# Shaping a helical minibinder against a gp53-like domain

The starting design is a helical minibinder of 92 residues that sits against strands and loops of a gp53-like domain-containing protein from *Citrobacter koseri*.

Target sequence: MTVINSPPLCRGGRIFTDFAMCNRFSKNLGLGDLAKAGVGNGLIATNGYATLPVIIGGEKKVLIIQWGTTSTTGSDGKATATFPVSFTRPPFYLGLTETTGEASGIGSVCVWSKEITSTTTTGFAALASKPWASAFTAGEAANYLAVGF

Starting design: DSLALRKLREAVEALKYINDPQQKREQAEKIMMIVKYLHQKYGPGSRNAAELQRIFDELLRLGQQFEASKGRSRSLFRQLTALFKEFVRLIQ

Computed backbone of the complex, before any changes:
């Protein structure tokens, strides 16, 4: 008997048995629902993202968490960022924080204002200024955190 | 920028409900960011350009004094509020 099919007479069975054992192991640990909801993907980088699959109201939803640093502001005080991946709608949360860790004092810390009309599925713009200075602040960047789907 | 002007009006209207000095500072800063944006974009081309510039310069001066008072000067707050309202009236 030299038929390739004979020695593993249950090739489908062995493959099926290994698949079934993997599935049963997942269910015995409660991992089956996690595996079926999915494991998110992402990019672990300075400008990165992660996806978080969840089941809400019986529906699978995928949250997207994105982070990064804006461009540096020009003389108009405007910085922009492009999200690593597009949201389906503009994010329902977008937070900005100052990137400079060394302030020359309280008076050197800028306030960041999102330009609401510029927050889209793909990115945003923001303005940096010391509020009571005549000009917007050039040479600044912000860290951002965005959450949406 | 009808959205920016609407947000400016709403933020200025909200000033009358604020009694806490720190909240006054934060709201005034928020309003000033919008004012600066609109002034940079539309102020020089406005039929009211000279008056808008005069109001802007006075906002800067009074705002610096208001910050130095840590938001506790009621007189400065009233003056800032009046200038913000006048800016809203003229930038349109």
């Amino acid at each position: 008997m030299t038929v390739i099919n004979s020695p593993p007479l249950c090739r489908g069975g062995r493959i099926f048995t290994d698949f079934a054992m993997c599935n049963r192991f997942s269910k015995n640990l409660g991992l089956g629902d996690l595996a079926k909801a999915g494991v998110g993907n992402g990019l672990i980088a300075t400008n990165g993202y992660a996806t978080l699959p969840v089941i809400i109201g019986g529906e699978k939803k995928v949250l997207i968490i994105q982070w990064g640093t804006t461009s540096t502001t020009g003389s108009d005080g405007k910085a922009t960022a492009t999200f690593p991946v597009s949201f389906t709608r503009p994010p329902f949360y977008l937070g900005l924080t100052e990137t400079t860790g060394e302030a020359s004092g309280i008076g050197s810390v800028c306030v960041w204002s999102k330009e609401i009309t510029s927050t889209t599925t793909t990115g945003f713009a923001a303005l940096a200024s010391k509020p009571w200075a005549s000009a917007f602040t050039a040479g600044e960047a912000a860290n951002y955190l965005a959450v949406g789907f | 920028d009808s959205l920016a002007l609407r947000k400016l009006r709403e933020a200025v209207e909200a000033l009358k409900y604020i009694n806490d000095p720190q909240q006054k500072r934060e709201q005034a800063e928020k309003i000033m960011m919008i004012v600066k944006y609109l002034h940079q974009k539309y102020g020089p081309g406005s039929r009211n350009a000279a008056e808008l510039q005069r109001i802007f310069d006075e906002l800067l001066r009074l705002g610096q004094q208001f910050e130095a008072s840590k938001g506790r000067s009621r007189s400065l707050f009233r003056q800032l509020t009046a200038l913000f309202k006048e800016f809203v009236r003229l930038i349109q």

The binder's Ala28, Met32, Leu60, Glu67, Leu80 and Phe84, from helices 2, 3 and 4, gather around the target's Trp132, whose backbone hydrogen-bonds to the binder's Gln64. On helix 2, Met33 rests on the target's strands, while Lys36 hydrogen-bonds to the target's Ser129 and the backbone of the following loop.

All structures and effects on binding described here come from a prediction model, and none has been measured. Each trial alters the best design so far, called the template.

## Around the tryptophan loop

Trial 1 puts tyrosine in place of Gly63, and computed binding goes down sharply. The glycine only grazes the target's Trp132, whereas tyrosine presses against both Trp132 and Pro131. The binder's Ala28 and Met32 lose their contact with Trp132, suggesting that the ring intrudes on space the tryptophan needs. The starting design remains the template.

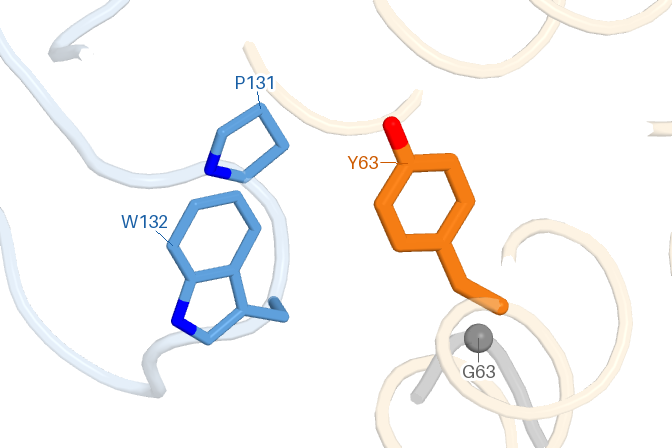
Tyrosine in place of Gly63 beside the target's Pro131 and Trp132, with the old side chain gray, the new one orange and target residues blue. Each close-up shows one of several predicted models, with close polar atoms joined by dashes; the text follows the consensus of the predictions, so the two can differ.

Trial 2, with lysine in place of Tyr37, gives a poorer predicted binder. The tyrosine lightly brushes the target's Leu127 and Phe136. Lysine lies against Leu127 and Glu115 but forms no salt bridge, so it may bring a charge to the interface with little compensation.

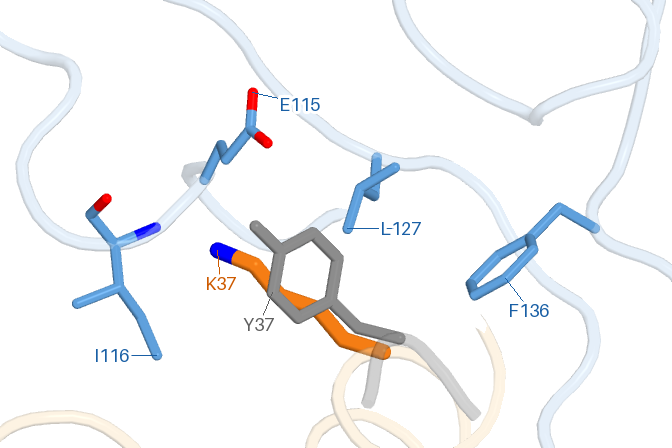
Lysine in place of Tyr37, with the target's Glu115, Ile116, Leu127 and Phe136.

Trial 3 combines phenylalanine in place of Leu3, glutamate in place of Lys36 and tyrosine in place of Leu60. The set is predicted to be very harmful, and the model cannot place the binder reliably. Glutamate cannot donate hydrogen bonds to backbone carbonyls as lysine does, which makes it a suspect, though this trial cannot separate the substitutions.

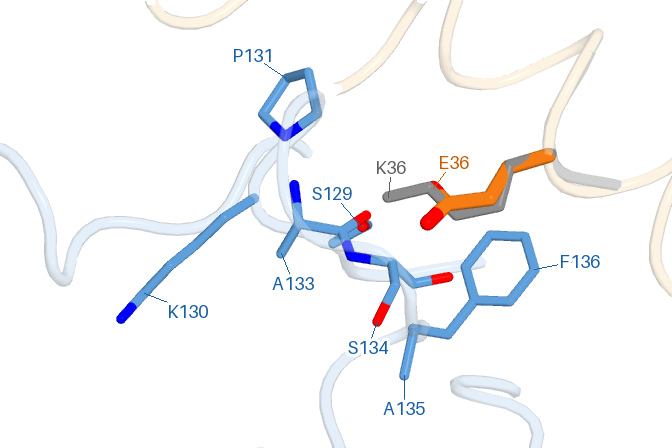
Glutamate in place of Lys36, overlaid on the template's pose beside the target's Ser129, Lys130, Pro131 and Ala133 to Phe136.

In trial 4, histidine in place of Lys36 sends computed binding far down, again with no dependable pose. Lysine reaches the target's Ser129 and the backbone of Lys130, Pro131 and Ala133. Histidine is shorter and usually neutral, and probably cannot serve all these partners.

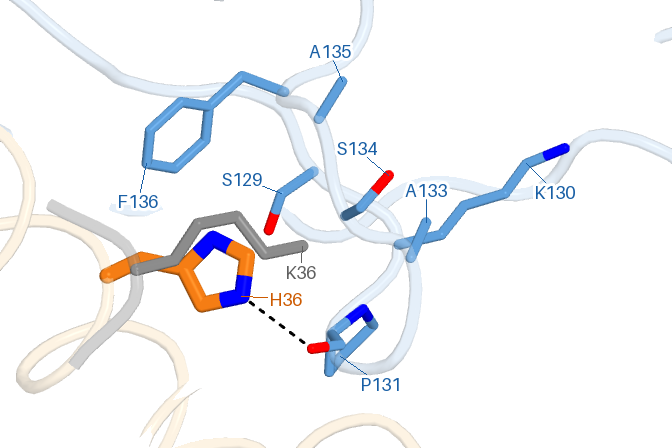
Histidine in place of Lys36, with the target's Ser129, Lys130, Pro131 and Ala133 to Phe136.

Phenylalanine in place of Tyr37, in trial 5, is predicted to be harmless. The new ring rests on the target's Glu115, replacing light contact with Leu127 and Phe136. Together with the lysine result, this suggests that the ring matters more than its hydroxyl. With no clear gain, the template keeps tyrosine.

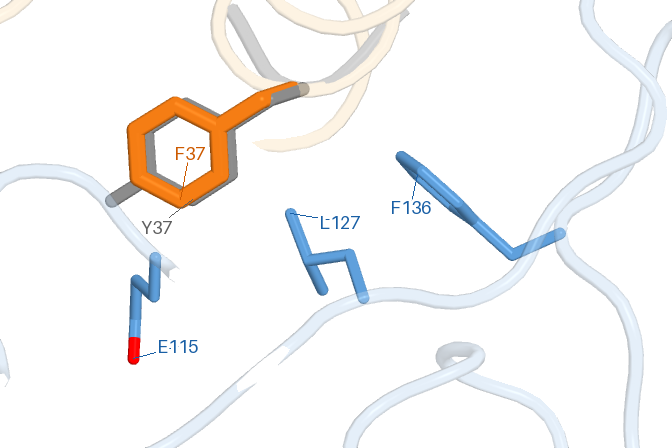
Phenylalanine in place of Tyr37, near the target's Glu115, Leu127 and Phe136.

Trial 6 has tyrosine in place of Lys36 and is a much poorer predicted binder, with an uncertain position on the target. A rigid ring bearing one hydroxyl seems unable to replace a flexible chain whose charged tip bonds to the loop in several directions.

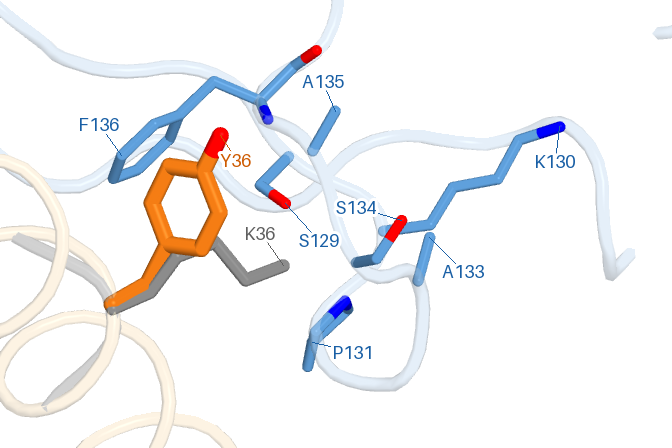
Tyrosine in place of Lys36, overlaid on the template's pose beside the target's Ser129, Lys130, Pro131 and Ala133 to Phe136.

With glutamine in place of Phe84, trial 7 leaves computed binding about level. Glutamine gives up the phenylalanine's contact with the target's Trp132, and the binder's Leu80 loses its own. Helix 4 therefore appears to contribute little to holding the tryptophan. The substitution is not carried forward.

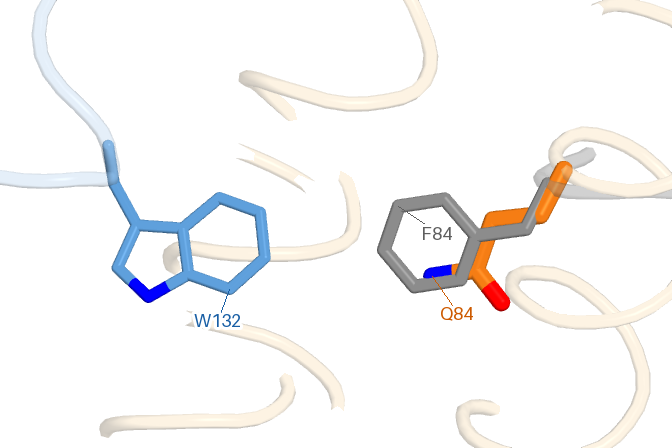
Glutamine in place of Phe84, near the target's Trp132.

Trial 8 brings threonine in place of Met32, glutamate in place of Tyr37 and tyrosine in place of Leu60, and computed binding goes down steeply. Threonine still touches the target's Trp132, but Tyr60 loses Trp132 and Ala133, keeping only Ser134. Glu37 hydrogen-bonds to the backbone of the target's Ile116, yet places a negative charge near Glu115. The binder's Lys36 also loses bonds to the loop. Repulsion and poorer packing could both contribute, and a new salt bridge from the binder's Lys41 to Glu115 is evidently not enough to offset the losses.

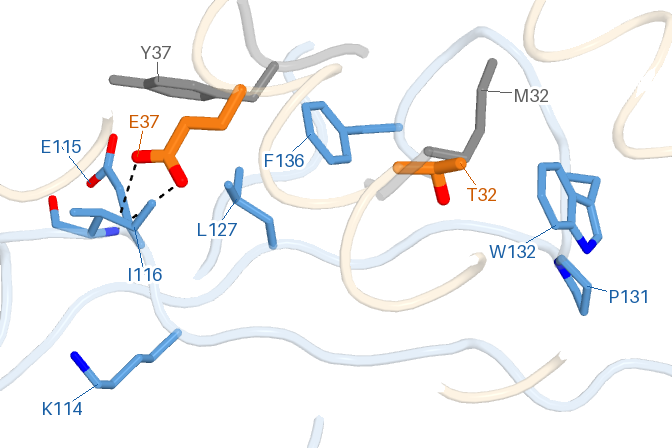
Glutamate in place of Tyr37 and threonine in place of Met32, with the target's Lys114 to Ile116, Leu127, Pro131, Trp132 and Phe136.

## Helix 1 and the faces of helices 3 and 4

Trial 9 puts glutamate in place of Asp1, phenylalanine in place of Leu3 and lysine in place of Glu67. The result is a better predicted binder and becomes the template. Leu3 has no lasting contact with the target, but phenylalanine lies across the target's Glu115, Thr117 and Ser118. Position 1 stays clear of the interface, and Lys67 rests on the target's Trp132 as glutamate does. The broad ring may widen the interface, and lysine's positive charge may suit the tryptophan's aromatic face, but neither is tested alone.

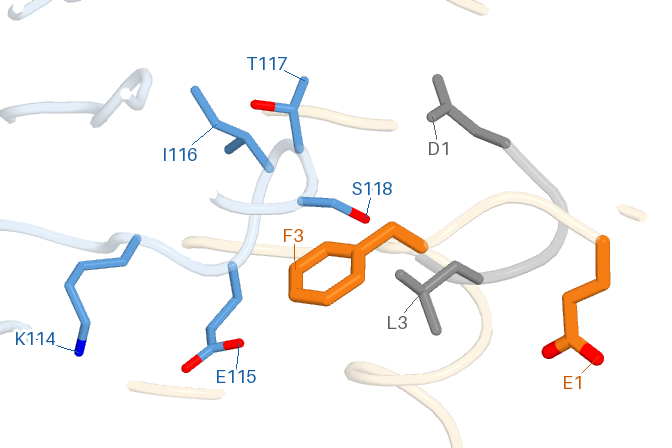
Phenylalanine in place of Leu3 and glutamate in place of Asp1, with the target's Lys114 to Ser118.

Trial 10 introduces tyrosine in place of Ala4, serine in place of Leu60 and tyrosine in place of Gly63. Computed binding goes down greatly, and no trustworthy pose emerges. In the template, Ala4 touches the target's Ile116, and Leu60 supports Trp132, Ala133 and Ser134. Serine offers less nonpolar surface and either tyrosine could crowd the target, as Tyr63 seems to in trial 1.

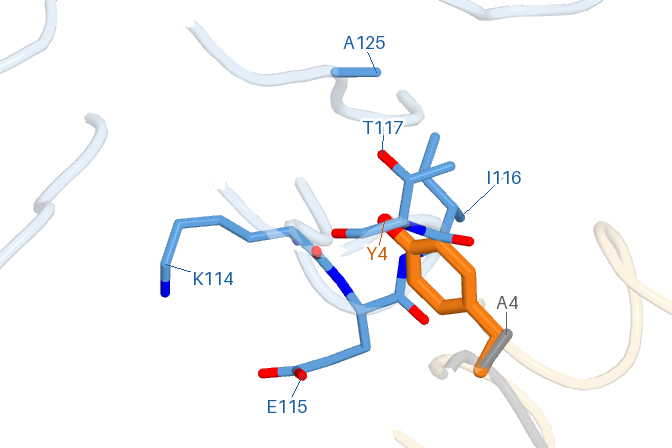
Tyrosine in place of Ala4, overlaid on the template's pose beside the target's Lys114 to Thr117 and Ala125.

In trial 11, leucine in place of Ala4, valine in place of Leu59 and serine in place of Leu80 are together predicted to be very harmful. Leu4 still meets the target's Ile116, and position 59 still only skims Trp132, while Ser80 loses its contact with that tryptophan. The binder's Phe3 leaves the target's Glu115, Thr117 and Ser118. A larger neighbor may push helix 1 away, or the smaller residues may loosen the binder's core.

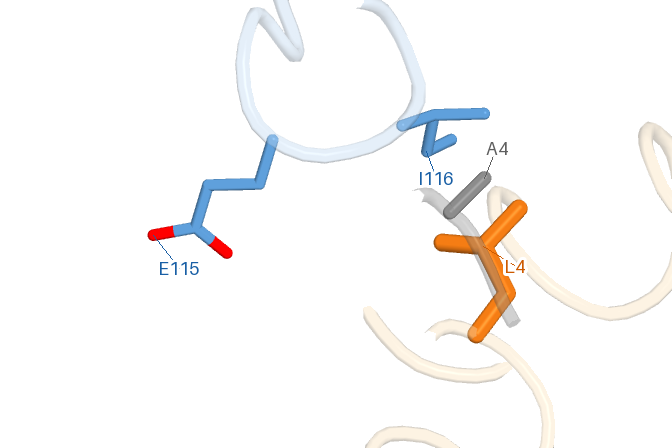
Leucine in place of Ala4, with the target's Glu115 and Ile116.

## Along helix 2

Isoleucine in place of Lys36 makes trial 12 a far poorer predicted binder. In this template, lysine hydrogen-bonds to the target's Ser129 and the backbone of Lys130, Ala133 and Ala135. Isoleucine can make none of these bonds and touches only Ala135. Every replacement tried here lacks lysine's long, positively charged donor, which probably explains their shared result.

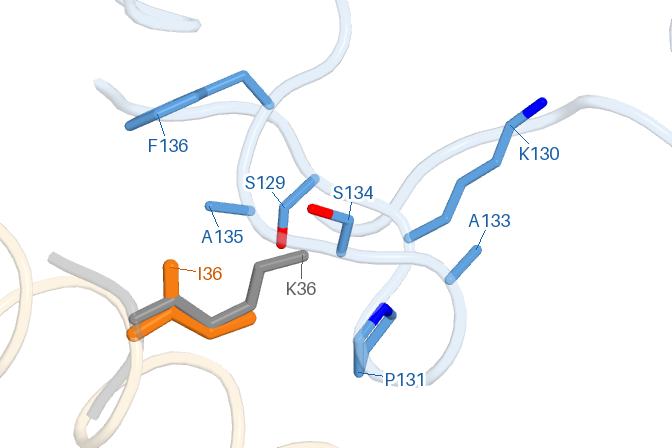
Isoleucine in place of Lys36, with the target's Ser129, Lys130, Pro131 and Ala133 to Phe136.

Trial 13 uses alanine in place of Glu29, lysine in place of Tyr37 and phenylalanine in place of Gln40, and computed binding goes down markedly. Ala29 keeps contact with the target's Pro131 but not Trp132, and Phe40 keeps Phe136 but not Asp76. Lys37 retains the tyrosine's contact with Ile116, adds Leu127 and hydrogen-bonds to Ser113, while the binder's Phe3 lifts off its patch. Trial 2 makes Lys37 a plausible contributor, despite its added contacts.

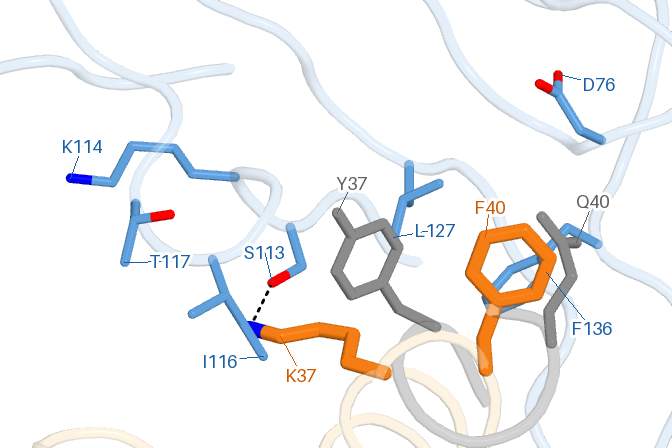
Lysine in place of Tyr37 and phenylalanine in place of Gln40, with the target's Asp76, Ser113, Lys114, Ile116, Thr117, Leu127 and Phe136.

## Beside Pro131 and Trp132

For trial 14, asparagine in place of Ala4, tryptophan in place of Leu60 and isoleucine in place of Gly63 are predicted to be strongly harmful, leaving the binder's placement unresolved. Both helix 3 substitutions add bulk beside the target's Trp132, and asparagine sets a polar group where alanine meets Ile116. Crowding is a reasonable guess, but the individual effects are unknown.

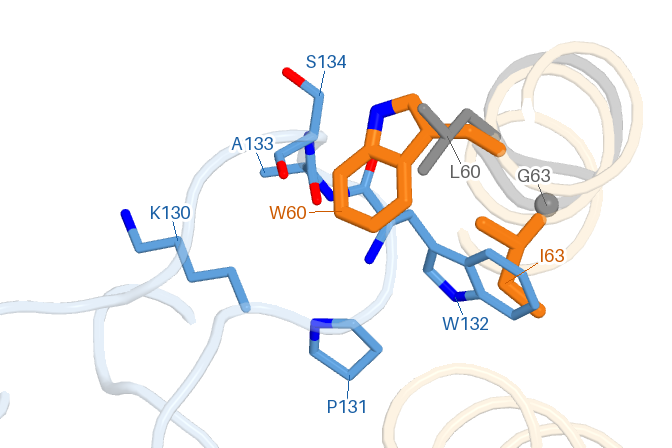
Tryptophan in place of Leu60 and isoleucine in place of Gly63, overlaid on the template's pose beside the target's Lys130 to Ser134.

Trial 15 tests alanine in place of Glu29 alone, and computed binding goes up. Glutamate touches the target's Pro131 and Trp132, and alanine only Pro131, so added contact does not explain the gain. Alanine favors helices and may avoid the cost of partly burying a charge against nonpolar rings. The substitution is kept, and it suggests that the loss in trial 13 involves the changes at positions 37 or 40.

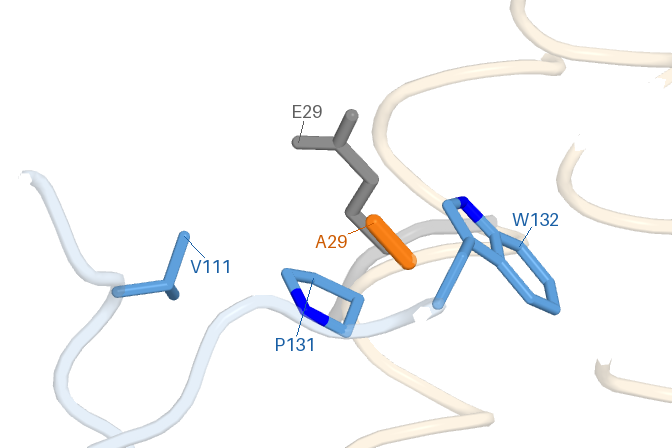
Alanine in place of Glu29, with the target's Val111, Pro131 and Trp132.

## The whole interface

The best design overall is that of trial 15, carrying Glu1, Phe3, Ala29 and Lys67. It is a much better predicted binder than the start, and its interface is modelled with confidence.

Final design: ESFALRKLREAVEALKYINDPQQKREQAAKIMMIVKYLHQKYGPGSRNAAELQRIFDELLRLGQQFKASKGRSRSLFRQLTALFKEFVRLIQ

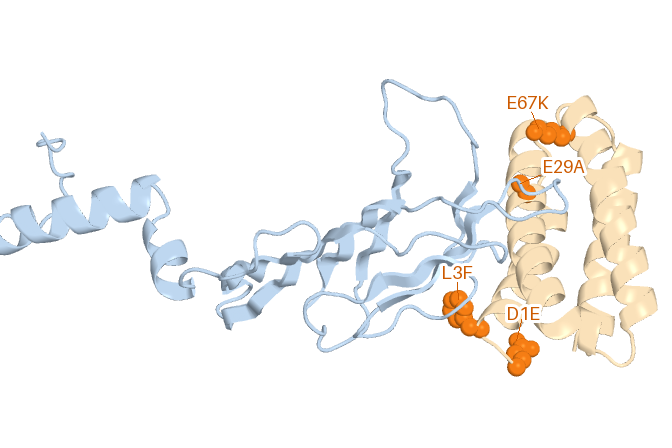
The final complex, with the target pale blue, the binder pale orange and side chains that differ from the start as orange spheres.

The predictions most clearly favor lysine at binder position 36, hydrogen-bonding to the target's Ser129 and loop backbone. They also favor a snug, largely nonpolar seat for the target's Trp132, formed by Ala28, Met32, Leu60 and the chain of Lys67, with Gln64 bonding to its backbone. The binder's Phe84 appears dispensable, and its Met33 covers the target's strands, though it is never varied.

Near the target's Pro131, alanine is preferred to glutamate at position 29. Along the target's Glu115 to Ser118, the favored arrangement has an aromatic ring at position 37, alanine at 4 and phenylalanine at 3, although the evidence for the last two comes only from combined substitutions. The predictions argue against replacing Lys36, adding bulk at Gly63 or putting a charge at position 37, and more tentatively against resizing Leu60.